# Editing a nanobody against a Bacteroidales peptidase

The target is a peptidase from Bacteroidales, possibly a single domain of it.

Target sequence: MISHLWKVTAKKAVGKVAKGMEVEVVKSGTTAKPVIKEIEEAFKRKYGISLISGCSLANFDMVEVK

Starting nanobody, numbered sequentially along the chain: QVQLQESGGGLVQAGGSLRLSCAASGIKGSIDVAAWYRQTPGKQRERIAIILSNGRTYYVDSVKGRFTISRDDAKNTMYLQMNSLIPEDTAVYYCNLLTFGRGSYDEFWGRGTQVTVSS

Predicted complex (target, then binder):
Amino acid sequence: MISHLWKVTAKKAVGKVAKGMEVEVVKSGTTAKPVIKEIEEAFKRKYGISLISGCSLANFDMVEVK
Amino acid sequence: QVQLQESGGGLVQAGGSLRLSCAASGIKGSIDVAAWYRQTPGKQRERIAIILSNGRTYYVDSVKGRFTISRDDAKNTMYLQMNSLIPEDTAVYYCNLLTFGRGSYDEFWGRGTQVTVSS
Repeated sequence: MISHLWKVTAKKAVGKVAKGMEVEVVKSGTTAKPVIKEIEEAFKRKYGISLISGCSLANFDMVEVK
Repeated sequence: QVQLQESGGGLVQAGGSLRLSCAASGIKGSIDVAAWYRQTPGKQRERIAIILSNGRTYYVDSVKGRFTISRDDAKNTMYLQMNSLIPEDTAVYYCNLLTFGRGSYDEFWGRGTQVTVSS
């Protein structure tokens, strides 16, 4: 199973997330980009914070690490 | 100048254990992602374990349950504990580190350490 590593960066401050905060998401067996639930779990694990209700992917830049 | 040095490889009997270490020097800032790769002759290098900045880990199926990746950020050192080794684990093992910057990332590789598992 091939895994894909994504670097996810906040484009702007939203709730407790500061502009420029970074997390990583691993997607196994798919080339799909991270979804909001995966990003929230990554922020919670790394920083101990949750995303605001209704937070969208538009708040984040996502780059696959090749 | 960033340098990675793997250690802990060698010859071991099947069923045995080894612990690989990867010490990084010259890193400015923090290590964001660390991984172990392995390569056998005639095959492409395979990422077998990865540890994220949040501590989450992922493994390929062939090593899951037997290998454990860990990191000690105070020492800029990454580890791979390898248990229940089998001859198919014989390979050169490489450490790989990523550091994130503005809009990009830098990638660093060790020189590799040989692990040989005899039956």

All structures and outcomes here are computed predictions, untested by experiment.

## 1. What do R56Y, F100L and Y105S do together?

Result: This variant is predicted to impair binding, so the start remains the running best. There, CDR2's R56 rests against target R45. In CDR3, F100 meets target K7, E22 and E24, while Y105 covers target V65 and hydrogen-bonds to the K66 backbone. The variant cannot be placed reliably, but losing both CDR3 rings may cost packing.

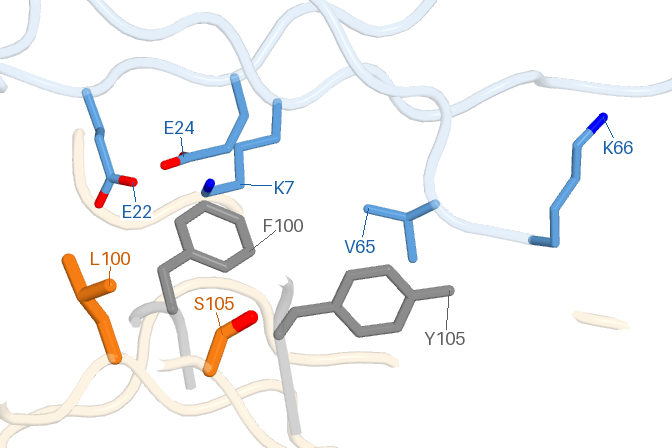
F100L and Y105S on the earlier pose, with old side chains gray, new ones orange, and target K7, E22, E24, V65 and K66 blue. Only one of the repeated predictions is pictured each time, with dashes for its possible hydrogen bonds; the text follows the consensus of the predictions, so the two can differ.

## 2. How do G29S, N54D and Q107's introduction by E107Q fare?

Result: They are predicted to improve binding and are carried forward. In CDR2, D54 stays against target R45 and K46, where negative charge should suit, although N54's backbone hydrogen bond to R45 disappears. CDR3's Q107 gains a hydrogen bond to the target's K66 backbone, while CDR1 position 29 still has no lasting contact. Binder R56 also gains a bond to the target's E24 backbone, and binder I50 leaves target L5. No single edit can take the credit.

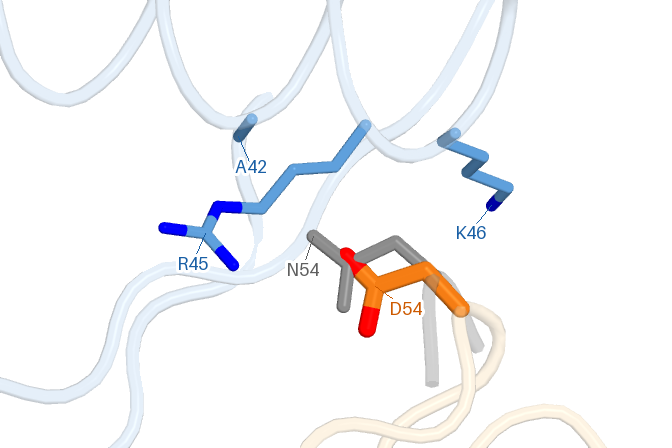
N54D beside target A42, R45 and K46.

## 3. What follows from D32H, V33H, L52K and Q107W?

Result: The set is predicted to be severely damaging, and its pose is uncertain. Previously, binder D32 grazes target E24, binder V33 and L52 pack against it, and Q107 bonds to the target's K66 backbone. L52 also covers hydrophobic target V26, probably a poor neighbour for lysine, and tryptophan may not reproduce glutamine's bond.

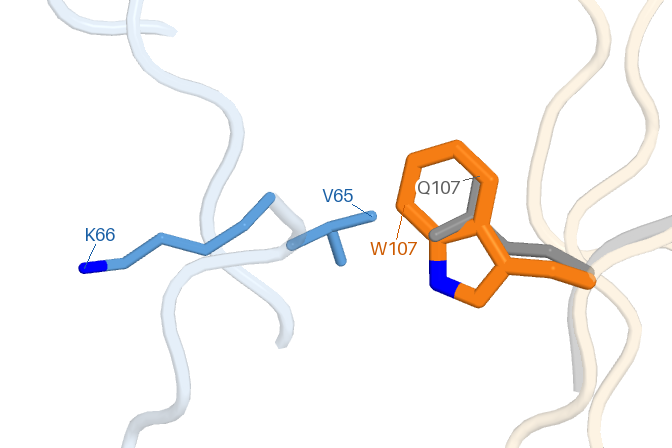
Q107W on the earlier pose, near target V65 and K66.

## 4. What happens with L52W and R56W in CDR2?

Result: The variant scores below the running best. L52 lies against target E24 and V26, while R56 reaches target R45 and the E24 backbone. Two bulky indoles may crowd this patch, though no dependable pose shows it.

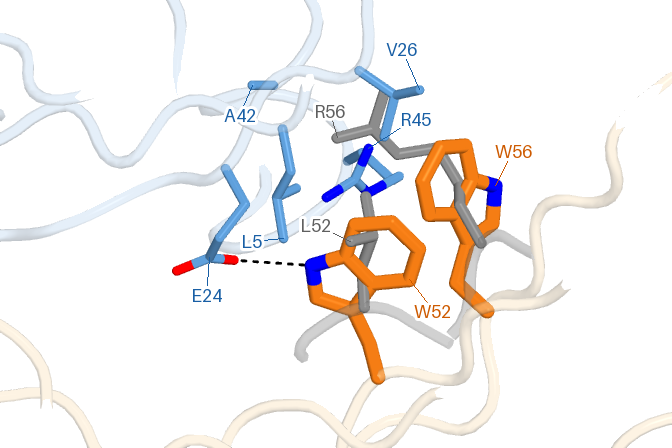
L52W and R56W with target L5, E24, V26, A42 and R45.

## 5. How about L52R with S104Y?

Result: Binding is predicted to diminish sharply. The edits replace the leucine covering target V26 and the CDR3 serine whose backbone bonds to target K7. The new contacts are unresolved, but the substitutions so far are consistent with position 52 preferring a moderately sized hydrophobic residue.

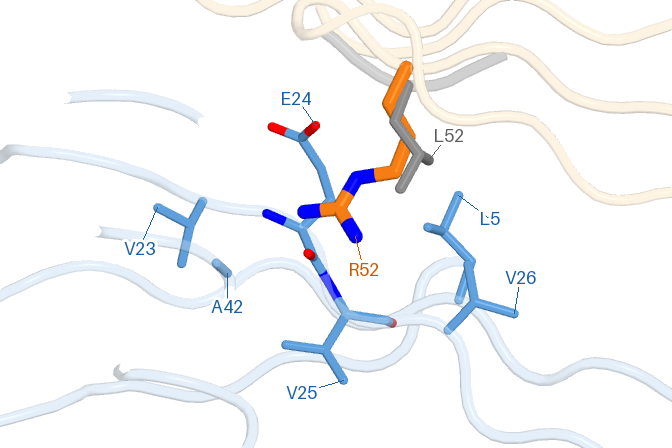
L52R on the earlier pose, with target residues including L5, E24 and V26.

## 6. What does Y58I do alone?

Result: This edit is predicted to impair binding greatly. CDR2's Y58 lies against target V26, and the isoleucine variant has no trustworthy placement. Hydrophobicity alone seems insufficient here, so tyrosine's reach, flat ring or hydroxyl probably matters.

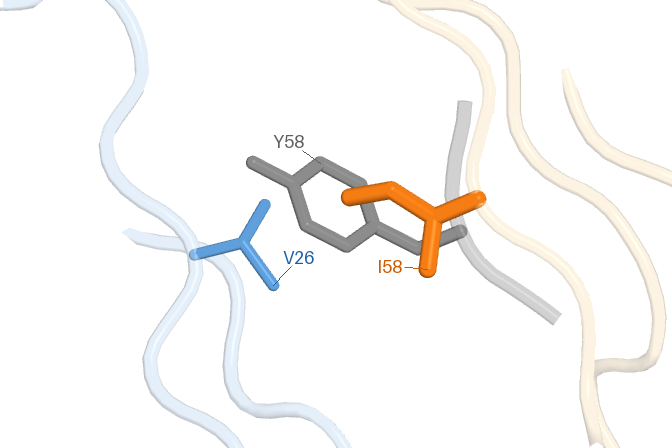
Y58I beside target V26.

## 7. How does CDR3 respond to G101E?

Result: The edit is predicted to be damaging. G101 brushes target K7 and E22, whereas E101 brushes only E22. Repulsion between the two carboxylates or the loss of glycine's flexibility could be responsible.

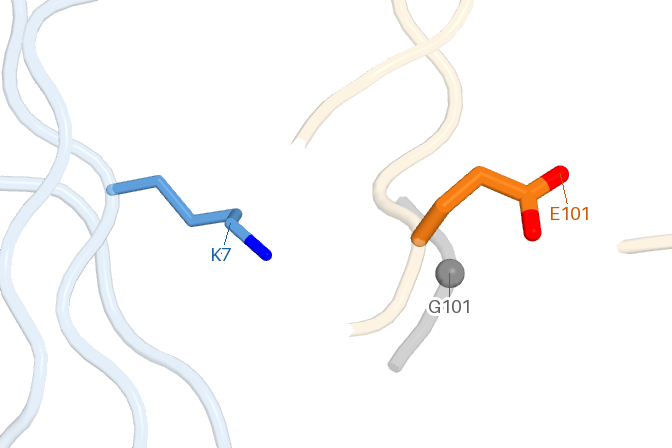
G101E near target K7.

## 8. What is the effect of S53D?

Result: The variant scores below the running best. CDR2's S53 hydrogen-bonds to target E24 and K46, and its backbone also bonds to E24. Aspartate's position is uncertain, but it lacks the hydroxyl donor and would probably repel that glutamate.

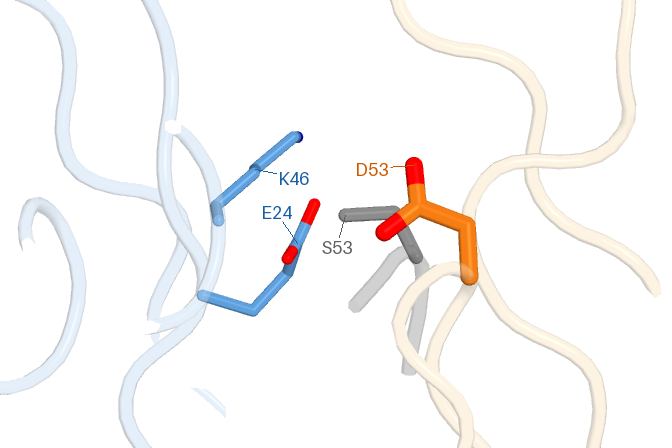
S53D with target E24 and K46.

## 9. Does L98I make a difference?

Result: It is predicted to boost binding and joins the running best. Both isomers pack against target V65 from CDR3, but binder Y105 now also reaches target V63. Branching closer to the backbone may settle the loop against this hydrophobic patch.

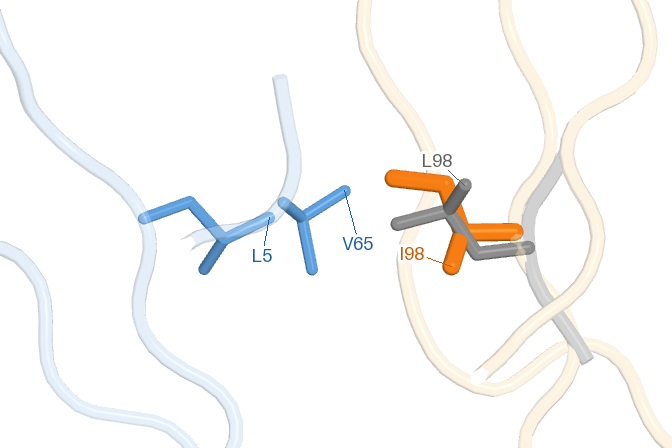
L98I with target L5 and V65.

## 10. What does S104Q change?

Result: The edit is predicted to be tolerated, scoring about level with the running best, and is not kept. Either residue bonds to target K7 through its own backbone, which may explain why the swap matters little.

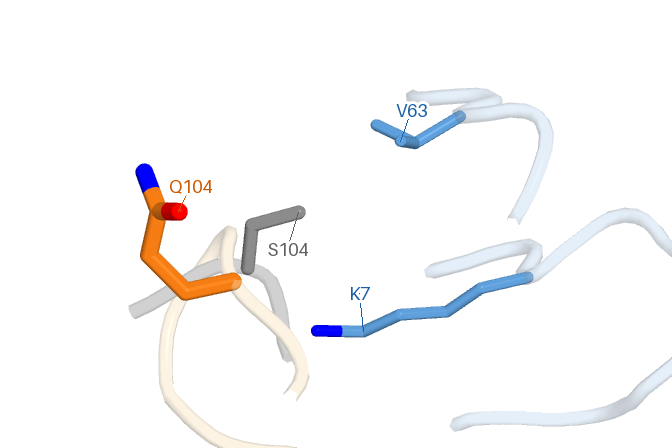
S104Q near target K7 and V63.

## 11. How do V33N and L52W combine?

Result: The pair scores far below the running best. CDR1's V33 sits against target L5 and E24, and binder L52 against target E24 and V26. No reliable pose emerges, but a polar amide and a large ring could each disturb this snug packing.

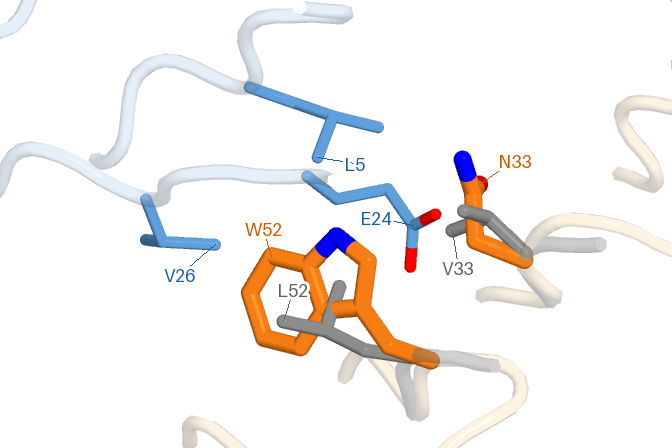
L52W and V33N on the earlier pose, with target L5, E24 and V26.

## 12. What comes of I50T, Y58F, F100D and Y105L?

Result: Together they are predicted to diminish binding greatly. Beforehand, CDR2's I50 skims target S3 and V26, Y58 meets target V26, F100 covers target K7, E22 and E24, and Y105 engages target V63, V65 and K66. Aspartate beside two glutamates is a plausible liability, but with several edits and an unsettled pose, the cause stays open.

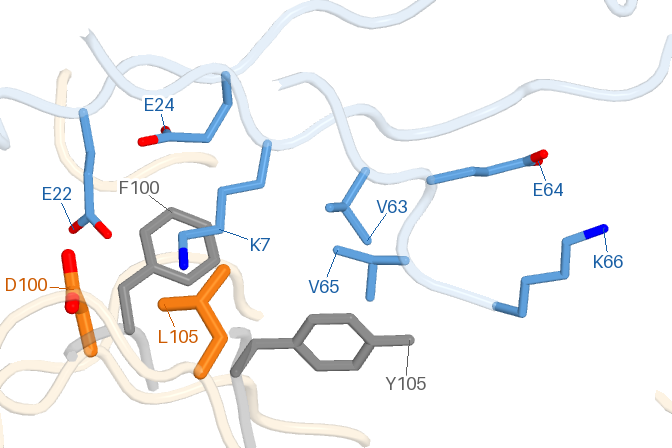
Y105L and F100D on the earlier pose, with target residues including K7, E22, E24, V63 and V65.

## 13. What about G103L with Y105R?

Result: These CDR3 edits are predicted to be highly damaging. L103 loses glycine's faint touch on target K7, and R105 keeps none of tyrosine's contacts with target V63, V65 and K66. Arginine presumably suits the valines poorly. The interface also shifts: binder D32 gains a salt bridge to target K46, while binder S53 and D54 lose hold of that lysine.

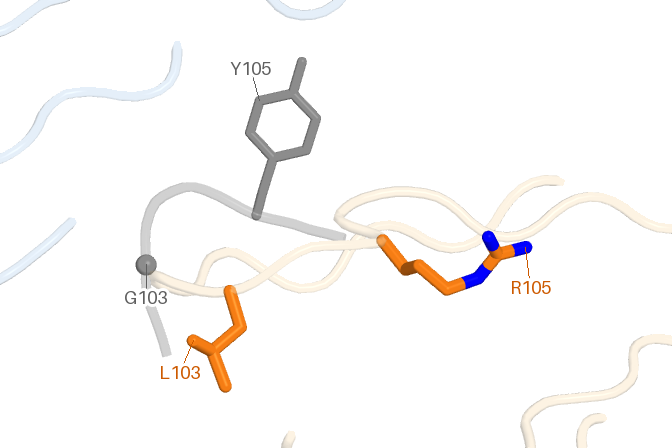
Y105R and G103L, with the old binder laid onto the new pose.

## 14. How do R56F and S104G fare?

Result: They are predicted to boost binding strongly, and both are carried forward. F56 gives up arginine's bond to the target's E24 backbone but stays against target R45 without the like-charge pairing. Binder D54 now forms a salt bridge with R45, and binder I50 packs against target V26. G104 retains the backbone bond to target K7. Relief of repulsion is a likely explanation, although neither edit is tested alone.

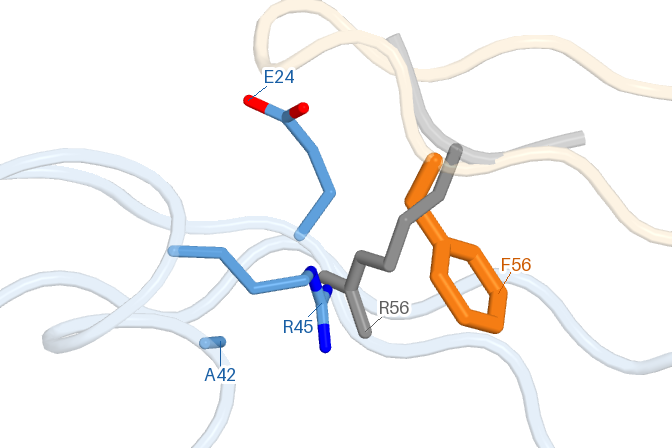
R56F with target E24, A42 and R45.

## 15. What do the reversions F56R and I98L do?

Result: This variant scores far below the running best. R56 regains its bond to the target's E24 backbone but again puts positive charge beside target R45. L98 still meets target V65, while binder Y105 loses target V63. Since G104 remains, the drop points to the value of F56, I98 or both.

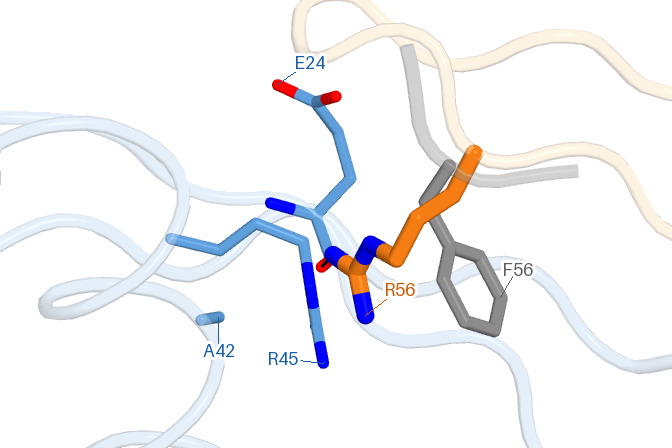
F56R with target E24, A42 and R45.

## 16. What follows from S30R, D32G, G101R and Y105W?

Result: The combination is predicted to be advantageous and becomes the running best. In CDR1, position 30 stays out of steady contact, and G32 removes a negative charge near target E24. In CDR3, R101 only grazes target K7, where glycine made a backbone hydrogen bond. W105 covers target V63 and V65 but lacks tyrosine's bond to K66. Less repulsion and a broader ring may outweigh the lost bonds.

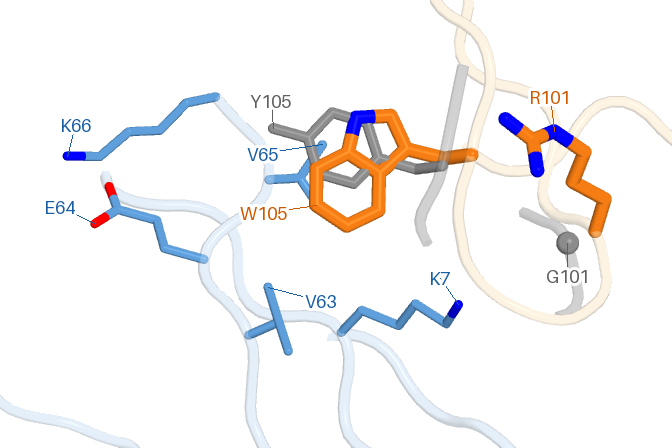
Y105W and G101R with target K7, V63, E64, V65 and K66.

## 17. What happens with F56G, Y58S and R101G?

Result: The edits are predicted to impair binding severely. G56 loses the packing against target R45. S58 still meets target V26 but gives up tyrosine's contacts with target S3 and S28, including a hydrogen bond to S28. Position 101 skims target K7 either way, so the missing CDR2 rings are the likelier cause.

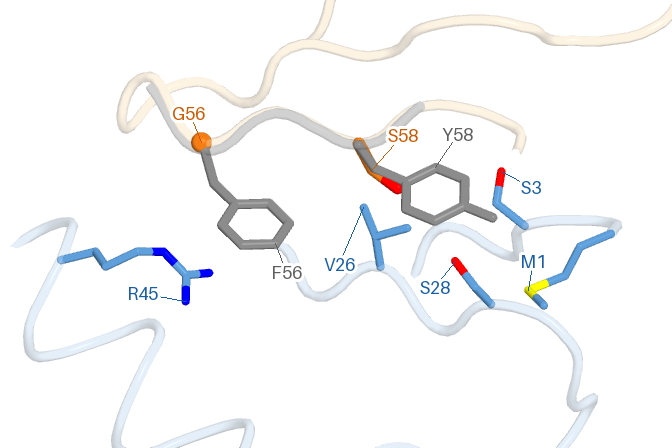
Y58S and F56G with target M1, S3, V26, S28 and R45.

## 18. How do D54N, F56R, W105F and Q107E combine?

Result: Binding is predicted to diminish steeply, and the new contacts cannot be trusted. Chemically, N54 cannot keep the salt bridge to target R45, and R56 restores a like charge there. F105 offers target V63 and V65 a smaller ring, while E107 replaces the amide bonded to the target's K66 backbone. Any of these may contribute.

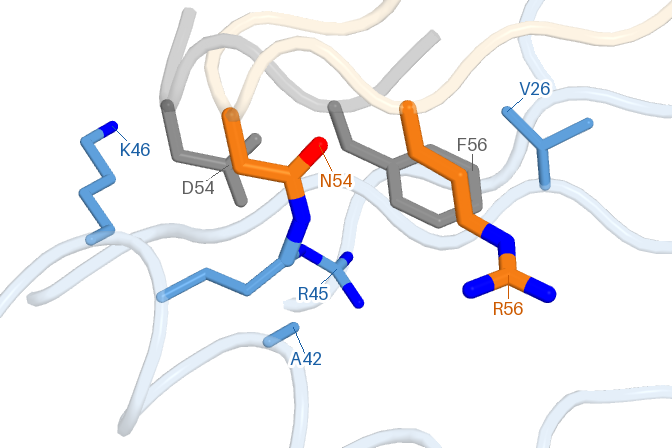
D54N and F56R with target V26, A42, R45 and K46.

## What this target wants from a binder

The best design overall is variant 16, predicted to bind far better than the start and modelled with a confident interface. It carries G29S, S30R, D32G, N54D, R56F, L98I, G101R, S104G, Y105W and E107Q.

Final sequence: QVQLQESGGGLVQAGGSLRLSCAASGIKSRIGVAAWYRQTPGKQRERIAIILSDGFTYYVDSVKGRFTISRDDAKNTMYLQMNSLIPEDTAVYYCNLITFRRGGWDQFWGRGTQVTVSS

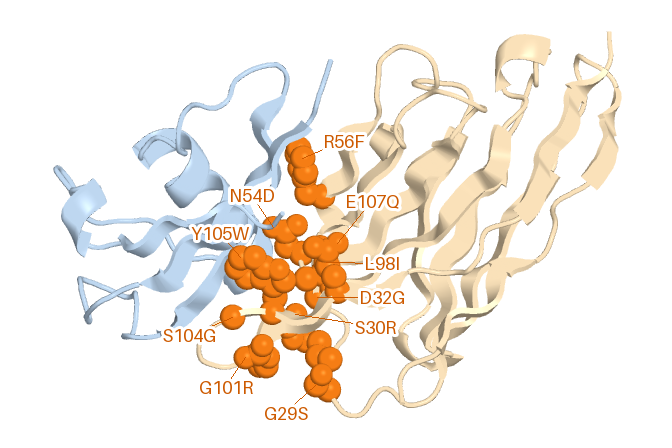
The final complex, with the target pale blue, the binder pale orange and side chains that differ from the start as orange spheres.

Opposite the target's helical R45 and K46, the predictions favor an acid at binder position 54 and an uncharged ring, phenylalanine, at 56. Along the target strands bearing L5, E24 and V26, they favor aliphatic side chains at 33, 50 and 52, a small hydroxyl at 53 and tyrosine at 58. Framework R47, never edited, hydrogen-bonds to target S3.

In CDR3, they favor isoleucine at 98 and a large aromatic at 105 for the target's V63 and V65 patch, phenylalanine at 100 against target K7 and E24, and glutamine at 107 for the target's K66 backbone. Position 104 bonds through its backbone and accepts several residues.

The predictions disfavor positive charge beside target R45, acids near target E22 and E24, charged or bulky residues at binder position 52, and removal of the interface rings. Single edits support the preferences at 53, 58 and 98 and the caution against glutamate at 101, while the other preferences are inferred from combined edits and modelled contacts.